# A nanobody against a bacterial polymerase nucleotidyl transferase domain-containing protein

The starting design was a nanobody (VHH) that sat on this bacterial protein using all three CDRs and part of its framework. All structures and binding effects here came from computation; none was measured at the bench.

Target: MVEGVLTMQEKELKIIERFKNLVSQKVKIYELRIFGSRVRGNATEESDLDVFLVVYRLDHSTEKYISDCAWEAGFPEDIIIIPVTISLDTLRNSPIRESVFIKNVYREGIAV

Starting nanobody: EVQLVESGGGLVQAGGSLRLSCVASGIISDSTIMAWYRQPPGNERDWVATIWGRGSEYADSVKGRFTVSRDNAKNTLYLQMNSLEPEDTATYYCWDSRDNIWGQGTLVTVSS

In silico complex, binder last:
């Protein structure tokens, strides 16, 4: 049912917006994209919600805070958010930018 | 500072298998993007595989033959290489997005 699919996507977007808002309280976000099975249309209700998150500064404390935000945003909806994080400097200035993974995130991912 | 140490390389006949390990001195997690690259003799460093959260992606040349995995409790990234071909001969490097660092490399030589 088309409306049922839109409802699932709308729920996921609300969860990600809450996650983004929580992270933004302490971490400056450059970009956030949803990717993976939920974007490709082959996800199940049990699938992880994969989020590609580019931040200006990334260290252990920032990673921990982002992980805590992901748990807080996903727990009430019984959804696991997996934040995959990278700093803007690393994204621009390392070989990973040329990887198929990064290319697919930008080609197929949905900016939030 | 985080260090990455690759091991498990060696000489193997075509059709054989090897498992490479990359031990990180720092803590890794599902949010860390890690990757394997390889540098064939006299060539540029090529992407092999990337792992993030619970997902992974592979270069077309190794898909179906190589498997990347990690054990976060042991701070170790693995590359299982099966059905090895002479074209897989290279120095293999692991990479970690958190600190944008490289390991020292481990040489894999595949003889015909």
């Amino acid at each position: 049912m088309v409306e049922g699919v839109l409802t699932m996507q709308e729920k996921e977007l609300k969860i990600i917006e809450r996650f983004k808002n929580l992270v933004s309280q302490k971490v400056k976000i450059y970009e956030l994209r949803i990717f993976g099975s939920r974007v490709r249309g082959n996800a199940t209700e049990e699938s992880d919600l994969d989020v590609f998150l580019v931040v200006y500064r990334l260290d252990h404390s920032t990673e921990k805070y982002i992980s805590d935000c992901a748990w807080e945003a996903g727990f009430p909806e019984d959804i696991i958010i997996i934040p995959v994080t990278i700093s803007l400097d690393t994204l621009r200035n390392s070989p990973i930018r040329e990887s198929v993974f990064i290319k697919n995130v930008y080609r197929e991912g949905i900016a939030v | 500072e985080v260090q990455l140490v690759e091991s498990g390389g060696g000489l193997v006949q075509a059709g054989g298998s090897l498992r490479l390990s990359c031990v990180a001195s720092g803590i890794i997690s599902d949010s860390t993007i890690m990757a394997w690259y390889r540098q064939p003799p006299g060539n540029e460093r090529d992407w092999v595989a990337t792992i993030w959260g619970r997902g992974s992606e592979y270069a077309d040349s190794v898909k179906g033959r190589f498997t990347v995995s990690r054990d976060n409790a042991k701070n170790t990234l693995y590359l299982q290489m099966n059905s090895l071909e002479p074209e897989d001969t290279a120095t293999y490097y692991c990479w970690d997005s958190r600190d944008n660092i490289w390991g020292q490399g481990t040489l894999v030589t595949v003889s015909s």

Numbering runs sequentially along each chain, not by an antibody scheme.

In CDR1, Ser31 paired backbone to backbone with the target's Thr85, while Ile33 rested on target Val84 and Ile86. In CDR2, Trp52 covered the target's Phe35, Val84 and Phe101, and Arg54 formed a salt bridge with its Asp48. Trp95 of CDR3 lay against target Thr90, Ser94 and Ile96, with framework aromatics alongside.

Every mutation below was in the nanobody. Each mutant was built on and compared with the reference, meaning the best design up to that point.

## CDR1 and CDR2 along the target's strands

S29F+D30I behaved as an improved binder in the prediction. Neither original residue had a steady contact. Phe29 now lay across the target's helical His60, Glu63 and Lys64, and Ile30 met target Ile82. Covering this unused surface with nonpolar side chains probably helped, though the mutations were not tried separately. This became the reference.

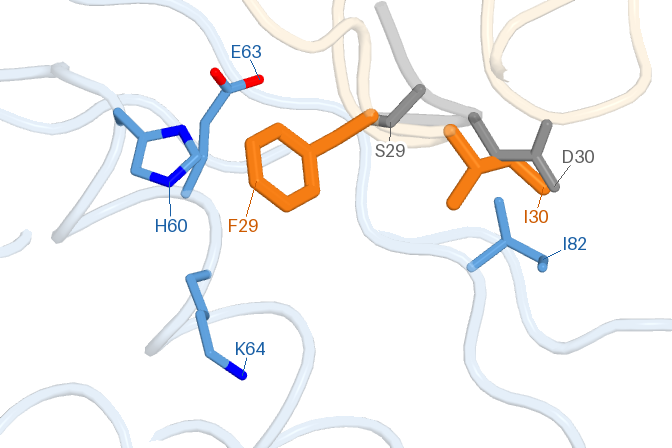
S29F+D30I near target His60, Glu63, Lys64 and Ile82, with old side chains gray, new ones orange and target residues blue. Each close-up shows one of several predicted models, with close polar atoms joined by dashes; some don't hold up in repeat predictions, and the text doesn't count them.

If tested, T32E+I33L+A35E+G53A should come out behind the reference. Glu32 lost the hydrogen bond Thr32 had made to target Glu63. Leu33 kept target Val84 but traded Ile86 and Ile96 for Phe101, and Ala53 only grazed Ile82. Glu35 gained a hydrogen bond to target Ser99, which apparently could not offset these changes and Phe29 leaving the helix.

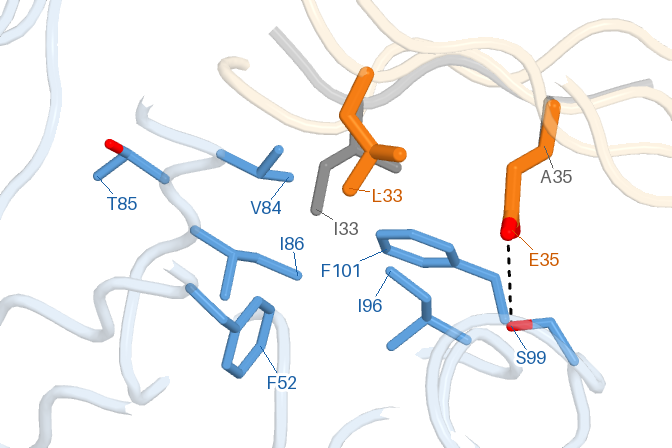
I33L and A35E with target Val84, Ile86, Ile96, Ser99 and Phe101.

For I27T+T32S+W52Y+E57D, the predicted verdict was favorable. Thr27 hydrogen-bonded to target His60, where isoleucine had only packed. Ser32 engaged target Glu63 through its backbone as well as its side chain. Tyr52 kept the tryptophan's partners, while the shorter Asp57 held the target's Phe101 backbone but let go of Asn104. The new polar contacts may explain the gain, and all four mutations entered the reference.

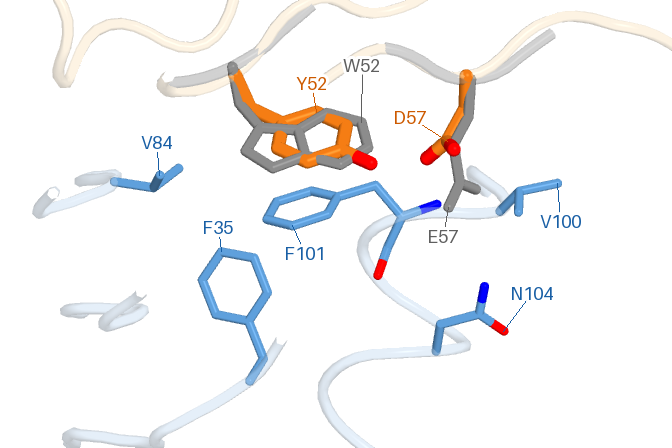
W52Y+E57D with target Phe35, Val84, Val100, Phe101 and Asn104.

I33D+R54K+D57R+N100R fell into a severely compromised class of predicted affinity. No reliable pose emerged, so its contacts were unknown. Putting a carboxylate where Ile33 had touched the target's Val84, Ile86 and Ile96 was one plausible cause, since removing water from a charge is costly. The charge reversal at position 57 was another.

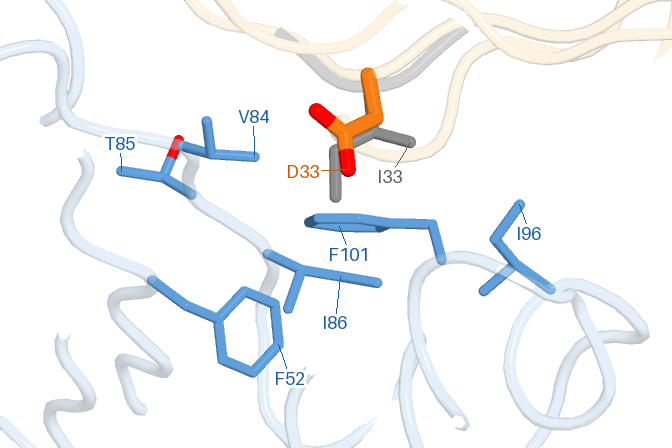
I33D laid onto the earlier design's pose, with target Val84, Ile86 and Ile96.

F29W+I33E+A35V+T50I behaved as a much weaker binder in the model. It also could not be placed with confidence. Again an acid replaced Ile33, consistent with that site needing a hydrophobic residue. However, the mutant also enlarged Phe29 and two residues lying close to target Ile96, so crowding may have contributed.

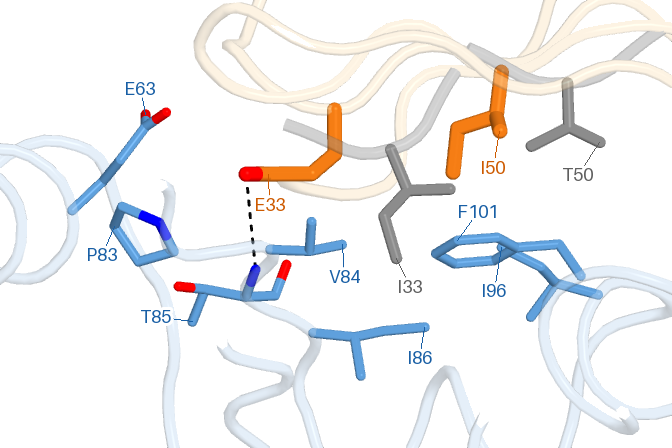
I33E and T50I with target Val84, Ile86, Ile96 and Phe101.

## Around target Glu63 and Phe101

F29Y+S31V+A35V+D57Y would be expected to finish far behind the reference. Tyr29 touched target Glu63 but no longer His60 or Lys64. Val31 kept the backbone pairing with target Thr85, yet had no hydroxyl to continue Ser31's hydrogen bond to Glu63. Val35 barely reached the target, and Tyr57 exchanged the bond to its Phe101 backbone for wider packing and a bond to Asn104.

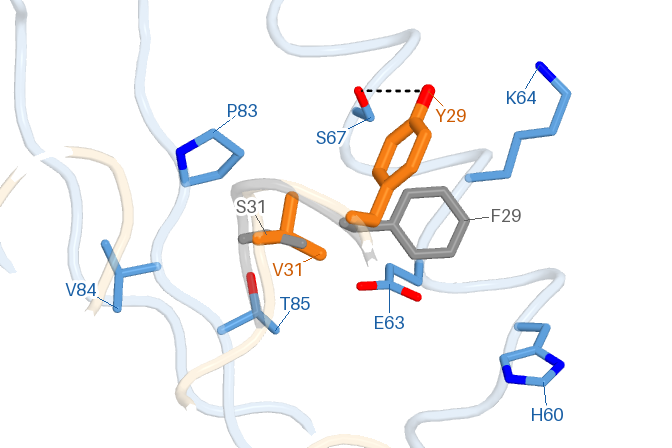
S31V and F29Y with target His60, Glu63, Lys64, Pro83 and Thr85.

With S31V+D57M, the computed verdict was strongly unfavorable. Both Val31 and neighboring Ser32 lost side-chain hydrogen bonds to target Glu63, and Ile30 left target Ile82. Met57 spread over the target's Val100, Phe101 and Asn104 without the aspartate's backbone bond. Extra nonpolar contact seemed a poor trade for those polar links.

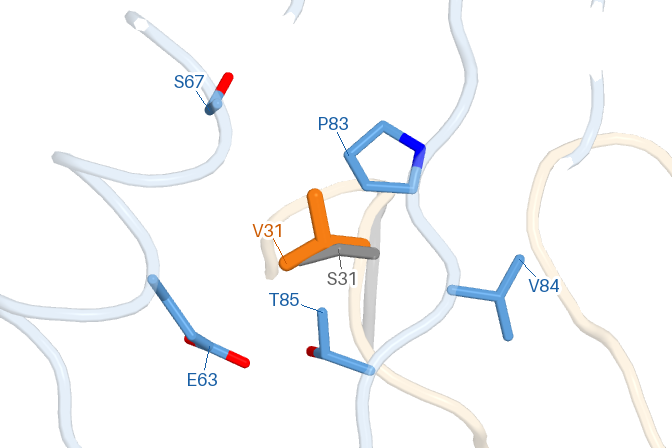
S31V with target Glu63, Pro83 and Thr85.

Predicted affinity for S31R+S32D+G53Q+R54K was heavily compromised. Arg31 barely reached the target, losing the pairing with Thr85, and Asp32 put a negative charge beside target Glu63. Gln53 settled on target Ile82, and Lys54 formed salt bridges with both Asp48 and Asp50. Those gains were probably outweighed by the disruption of CDR1, where Phe29 and Ile30 also lost contacts.

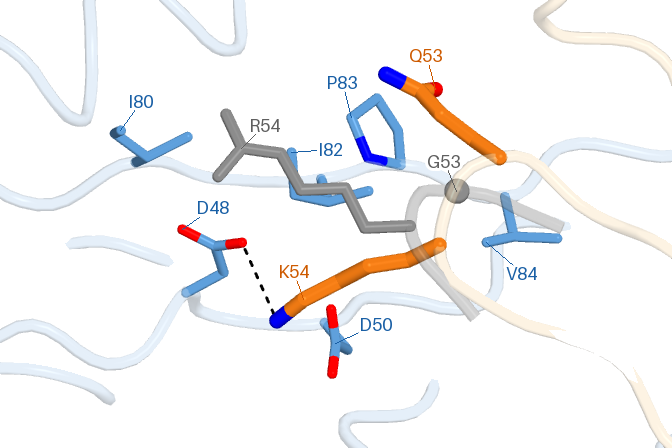
R54K and G53Q with target Asp48, Asp50 and Ile82.

S31A+Y52W was modelled as a much poorer binder. Trp52 touched the same target residues as tyrosine, and Ala31 retained target Pro83 and Thr85. However, the side-chain bonds from positions 31 and 32 to target Glu63 vanished, as did Asp57's bond to the Phe101 backbone. Since alanine adds no bulk, this pointed to the serine hydroxyl, although the restored tryptophan could have shared the blame.

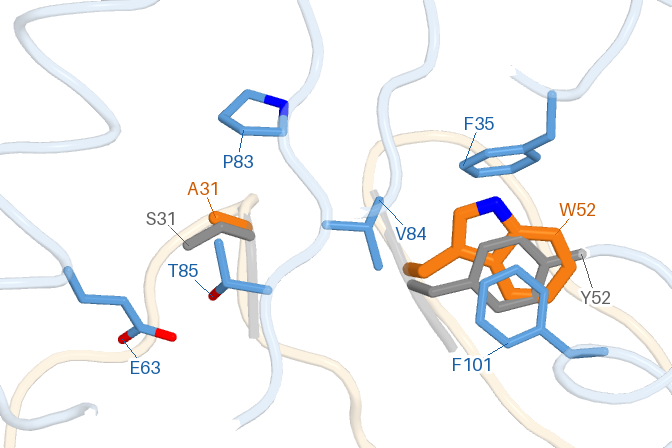
S31A+Y52W with target Phe35, Glu63, Pro83, Val84, Thr85 and Phe101.

## CDR3 and the neighboring loops

In a test, G53L+R98P should trail the reference. Leu53 packed against target Ile82 and Pro83, which glycine had hardly approached. Pro98 touched target Leu58, Asp59, His60 and Glu63 but could not keep arginine's salt bridge to Glu63. The nanobody shifted, and Phe29 and Ile30 lost contacts, so the new packing seemed to come at the expense of the old.

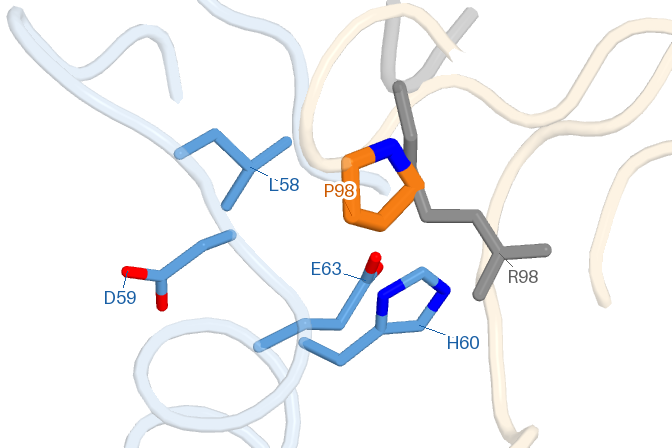
R98P with target Leu58, Asp59, His60 and Glu63.

The prediction for T50D+S97Y was very unfavorable. Asp50, replacing a barely engaged threonine, hydrogen-bonded to target Ser99. Tyr97 kept the backbone bond to target Thr90 but packed on Thr90 and Ile96 instead of Ile86. Meanwhile, Ile30 and Ser31 lost contacts. The large ring may have displaced the nanobody, or the new charge may have been poorly accommodated.

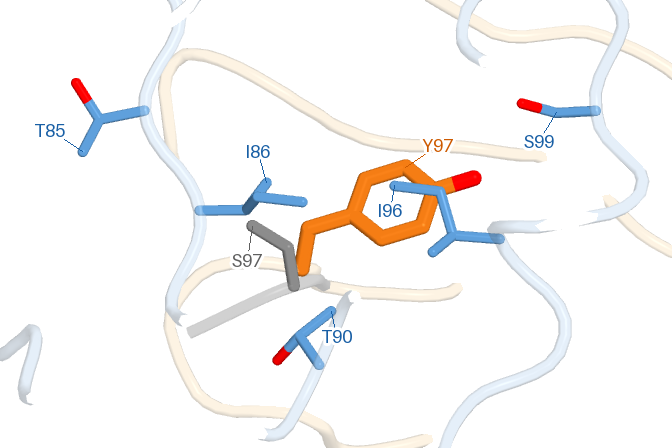
S97Y with target Ile86, Thr90 and Ile96.

T27S+S31F+S32E+Y52E landed in the compromised class of computed affinity. Ser27 barely reached target His60. Phe31 packed on target Ile82 and Pro83 but gave up the bonds to Glu63 and Thr85, while Glu32 brought a like charge near Glu63. Glu52 lost target Phe35. The contacts did not explain why the decline was milder than for other mutants at position 31.

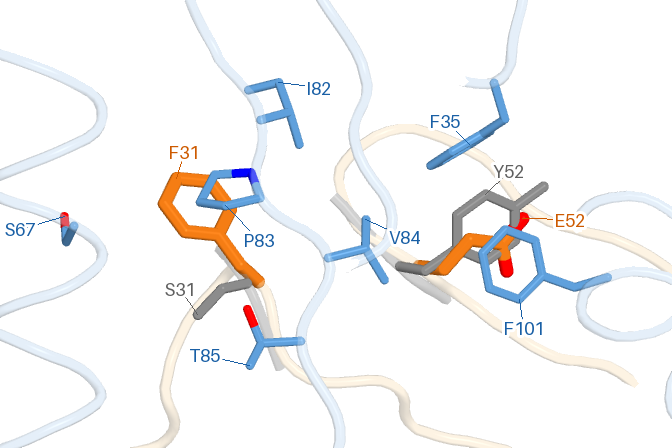
S31F and Y52E with target Phe35, Ile82, Pro83, Val84 and Phe101.

Y52E+G53V+R54L+D57G behaved as a badly compromised binder in the calculation. It gave no trustworthy pose. The mutations removed the ring facing target Phe35 and Phe101, the charge paired with Asp48, and the side chain bonded to the Phe101 backbone. Losing so much of CDR2 together probably left it too little to hold on with.

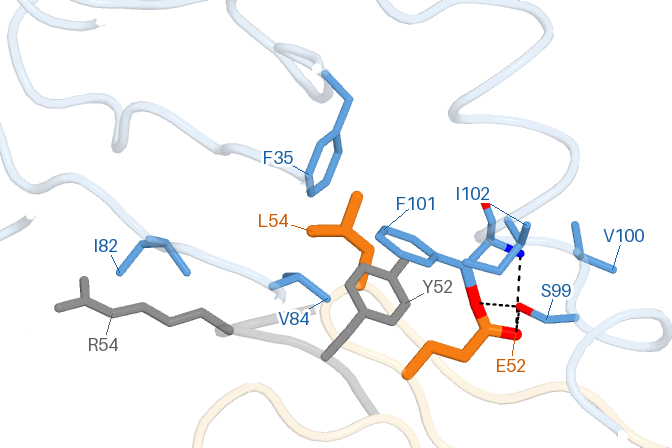
Y52E and R54L with target Phe35, Ile82, Val84 and Phe101.

Y58V+S97A should come out ahead of the reference if tested. Nanobody position 58 had no steady target contact before or after. Ala97 kept target Ile86, a suitable neighbor for a methyl group, but lost the backbone bond to Thr90. Elsewhere, Arg98 gained target Asp59 and His60, and Tyr37 bonded to the target's Pro95 backbone, while Asp57 lost its bond to Phe101. The benefit may therefore have been indirect. Both mutations were carried into the reference.

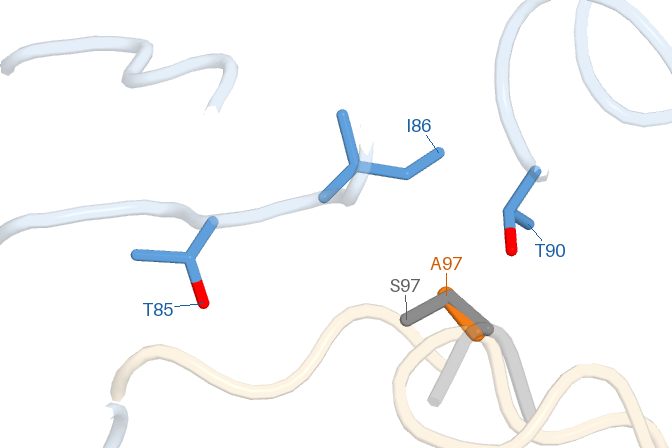
S97A with target Thr85, Ile86 and Thr90.

## The target's Ile96 and His60 patches

For D57F+W95F, the modelled verdict was decidedly unfavorable. Phe57 added packing on target Phe101. Phe95, however, retained only Ile96 of the tryptophan's partners, leaving target Thr90 and Ser94, and Tyr37 lost its bond to the Ile96 backbone. A single ring seemed too small for this site, though other mutants with a larger residue at 57 had also fared badly.

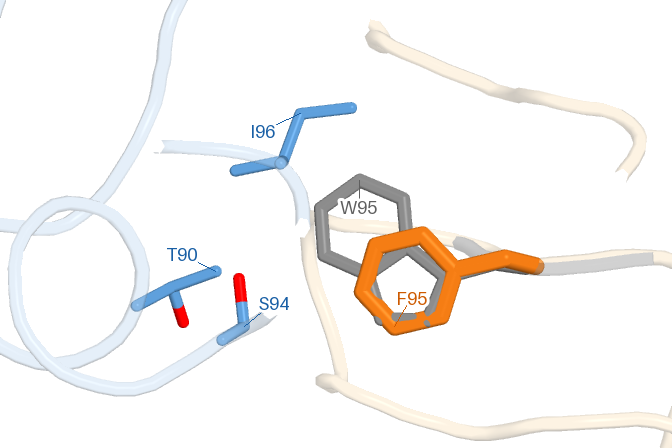
W95F with target Thr90, Ser94 and Ile96.

Predicted affinity for T27I+I30S was sharply reduced. Ile27 could pack on target His60 but not hydrogen-bond to it. Ser30 gave up target Ile82 and merely brushed Pro83. Ser31 and Ser32 also lost bonds to target Glu63, suggesting that the mutated positions had helped seat the rest of CDR1.

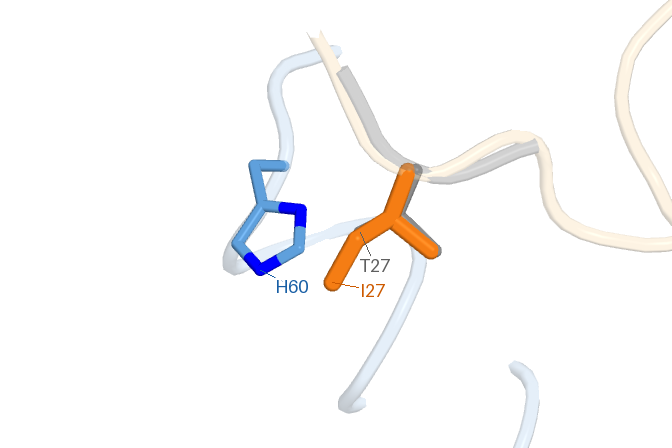
T27I with target His60.

W95H+N100Y came out of the modelling as a far weaker binder. His95 hydrogen-bonded to target Ser94 and kept Ile96, but no longer covered Thr90. Tyr100 made no lasting contact, whereas asparagine had also touched Thr90. With both off that residue, and Tyr52 and Arg98 losing contacts too, the new bond was apparently not enough.

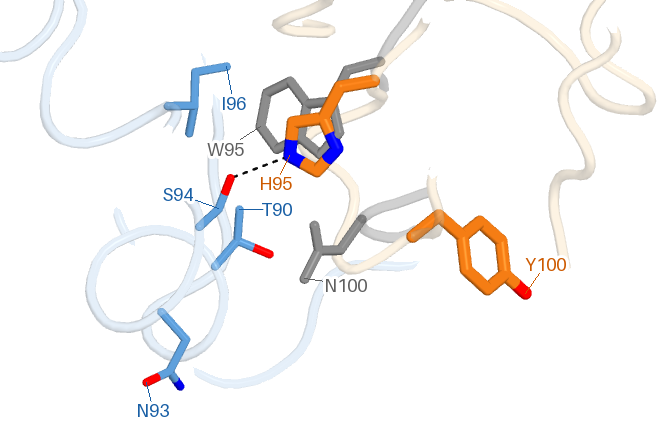
W95H+N100Y with target Thr90, Asn93, Ser94 and Ile96.

If made, T27L+I30Y should fall well behind the reference. Leu27 replaced the hydrogen bond to target His60 with simple packing. Tyr30 left target Ile82 and only grazed Pro83, much as serine had. A medium aliphatic side chain seemed to suit position 30, but both of these mutants also lacked the hydroxyl of Thr27.

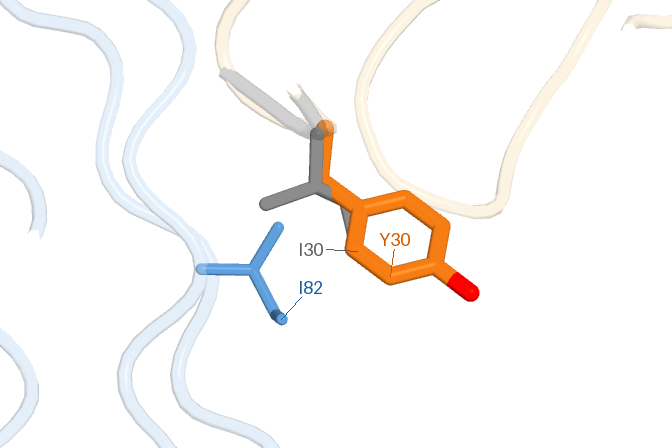
I30Y with target Ile82.

Looking at R54K+W95V, the predicted verdict was strongly unfavorable. No confident placement was found. Lysine had reached target Asp48 in an earlier mutant, so the likelier cause was valine failing to fill the tryptophan's space against target Thr90, Ser94 and Ile96. Still, no mutant carrying Lys54 had done well.

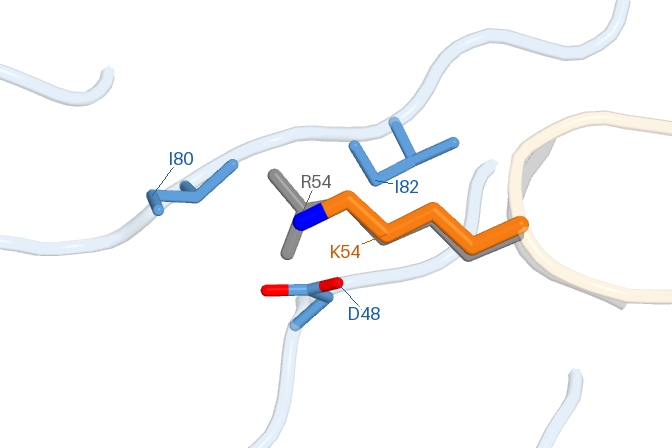
R54K with target Asp48, Ile80 and Ile82.

## What this target wants

The best design overall was the reference reached with Y58V+S97A. It carried I27T+S29F+D30I+T32S+W52Y+E57D+Y58V+S97A, had a confidently modelled interface, and was predicted to bind far better than the starting nanobody.

Final nanobody: EVQLVESGGGLVQAGGSLRLSCVASGTIFISSIMAWYRQPPGNERDWVATIYGRGSDVADSVKGRFTVSRDNAKNTLYLQMNSLEPEDTATYYCWDARDNIWGQGTLVTVSS

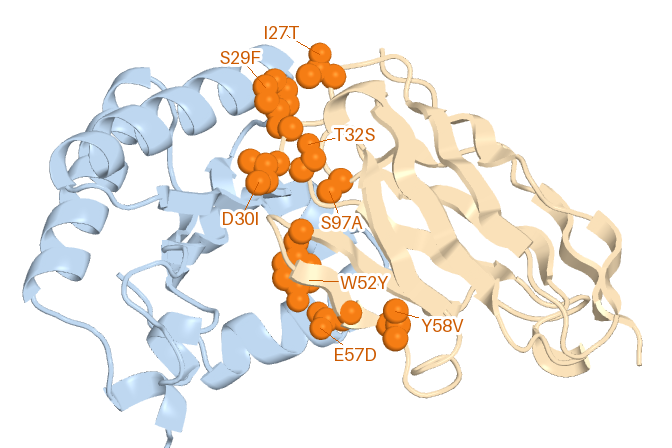
The whole final complex, with the target pale blue, the nanobody pale orange and side chains that differ from the start as orange spheres.

Mutations always came in groups, so the preferences at individual positions are inferences. In CDR1, the predictions favored small hydroxyl residues facing polar partners: Thr27 for target His60, and Ser31 and Ser32 for target Glu63, with Ser31 also pairing with the Thr85 backbone. Around them belonged nonpolar side chains: Phe29 on the target's helix, Ile30 on its Ile82, and Ile33 on its Val84, Ile86 and Ile96.

In CDR2, they favored an aromatic at 52 against target Phe35, Val84 and Phe101, Arg54 opposite target Asp48, and a short aspartate at 57. In CDR3, they favored the full tryptophan ring at 95, a small residue at 97 beside target Ile86, Arg98 paired with target Glu63, and Asn100 on target Thr90. Framework Tyr37, Trp47 and Trp102 completed the surface along the target's Pro95 to Val100 stretch.

The predictions argued against acids at nanobody positions 32, 33 and 52, replacing Ser31, enlarging residues 53, 57 or 97, and shrinking Trp95. New contacts at a mutated site generally did not pay when they came with a looser fit of CDR1 against the target.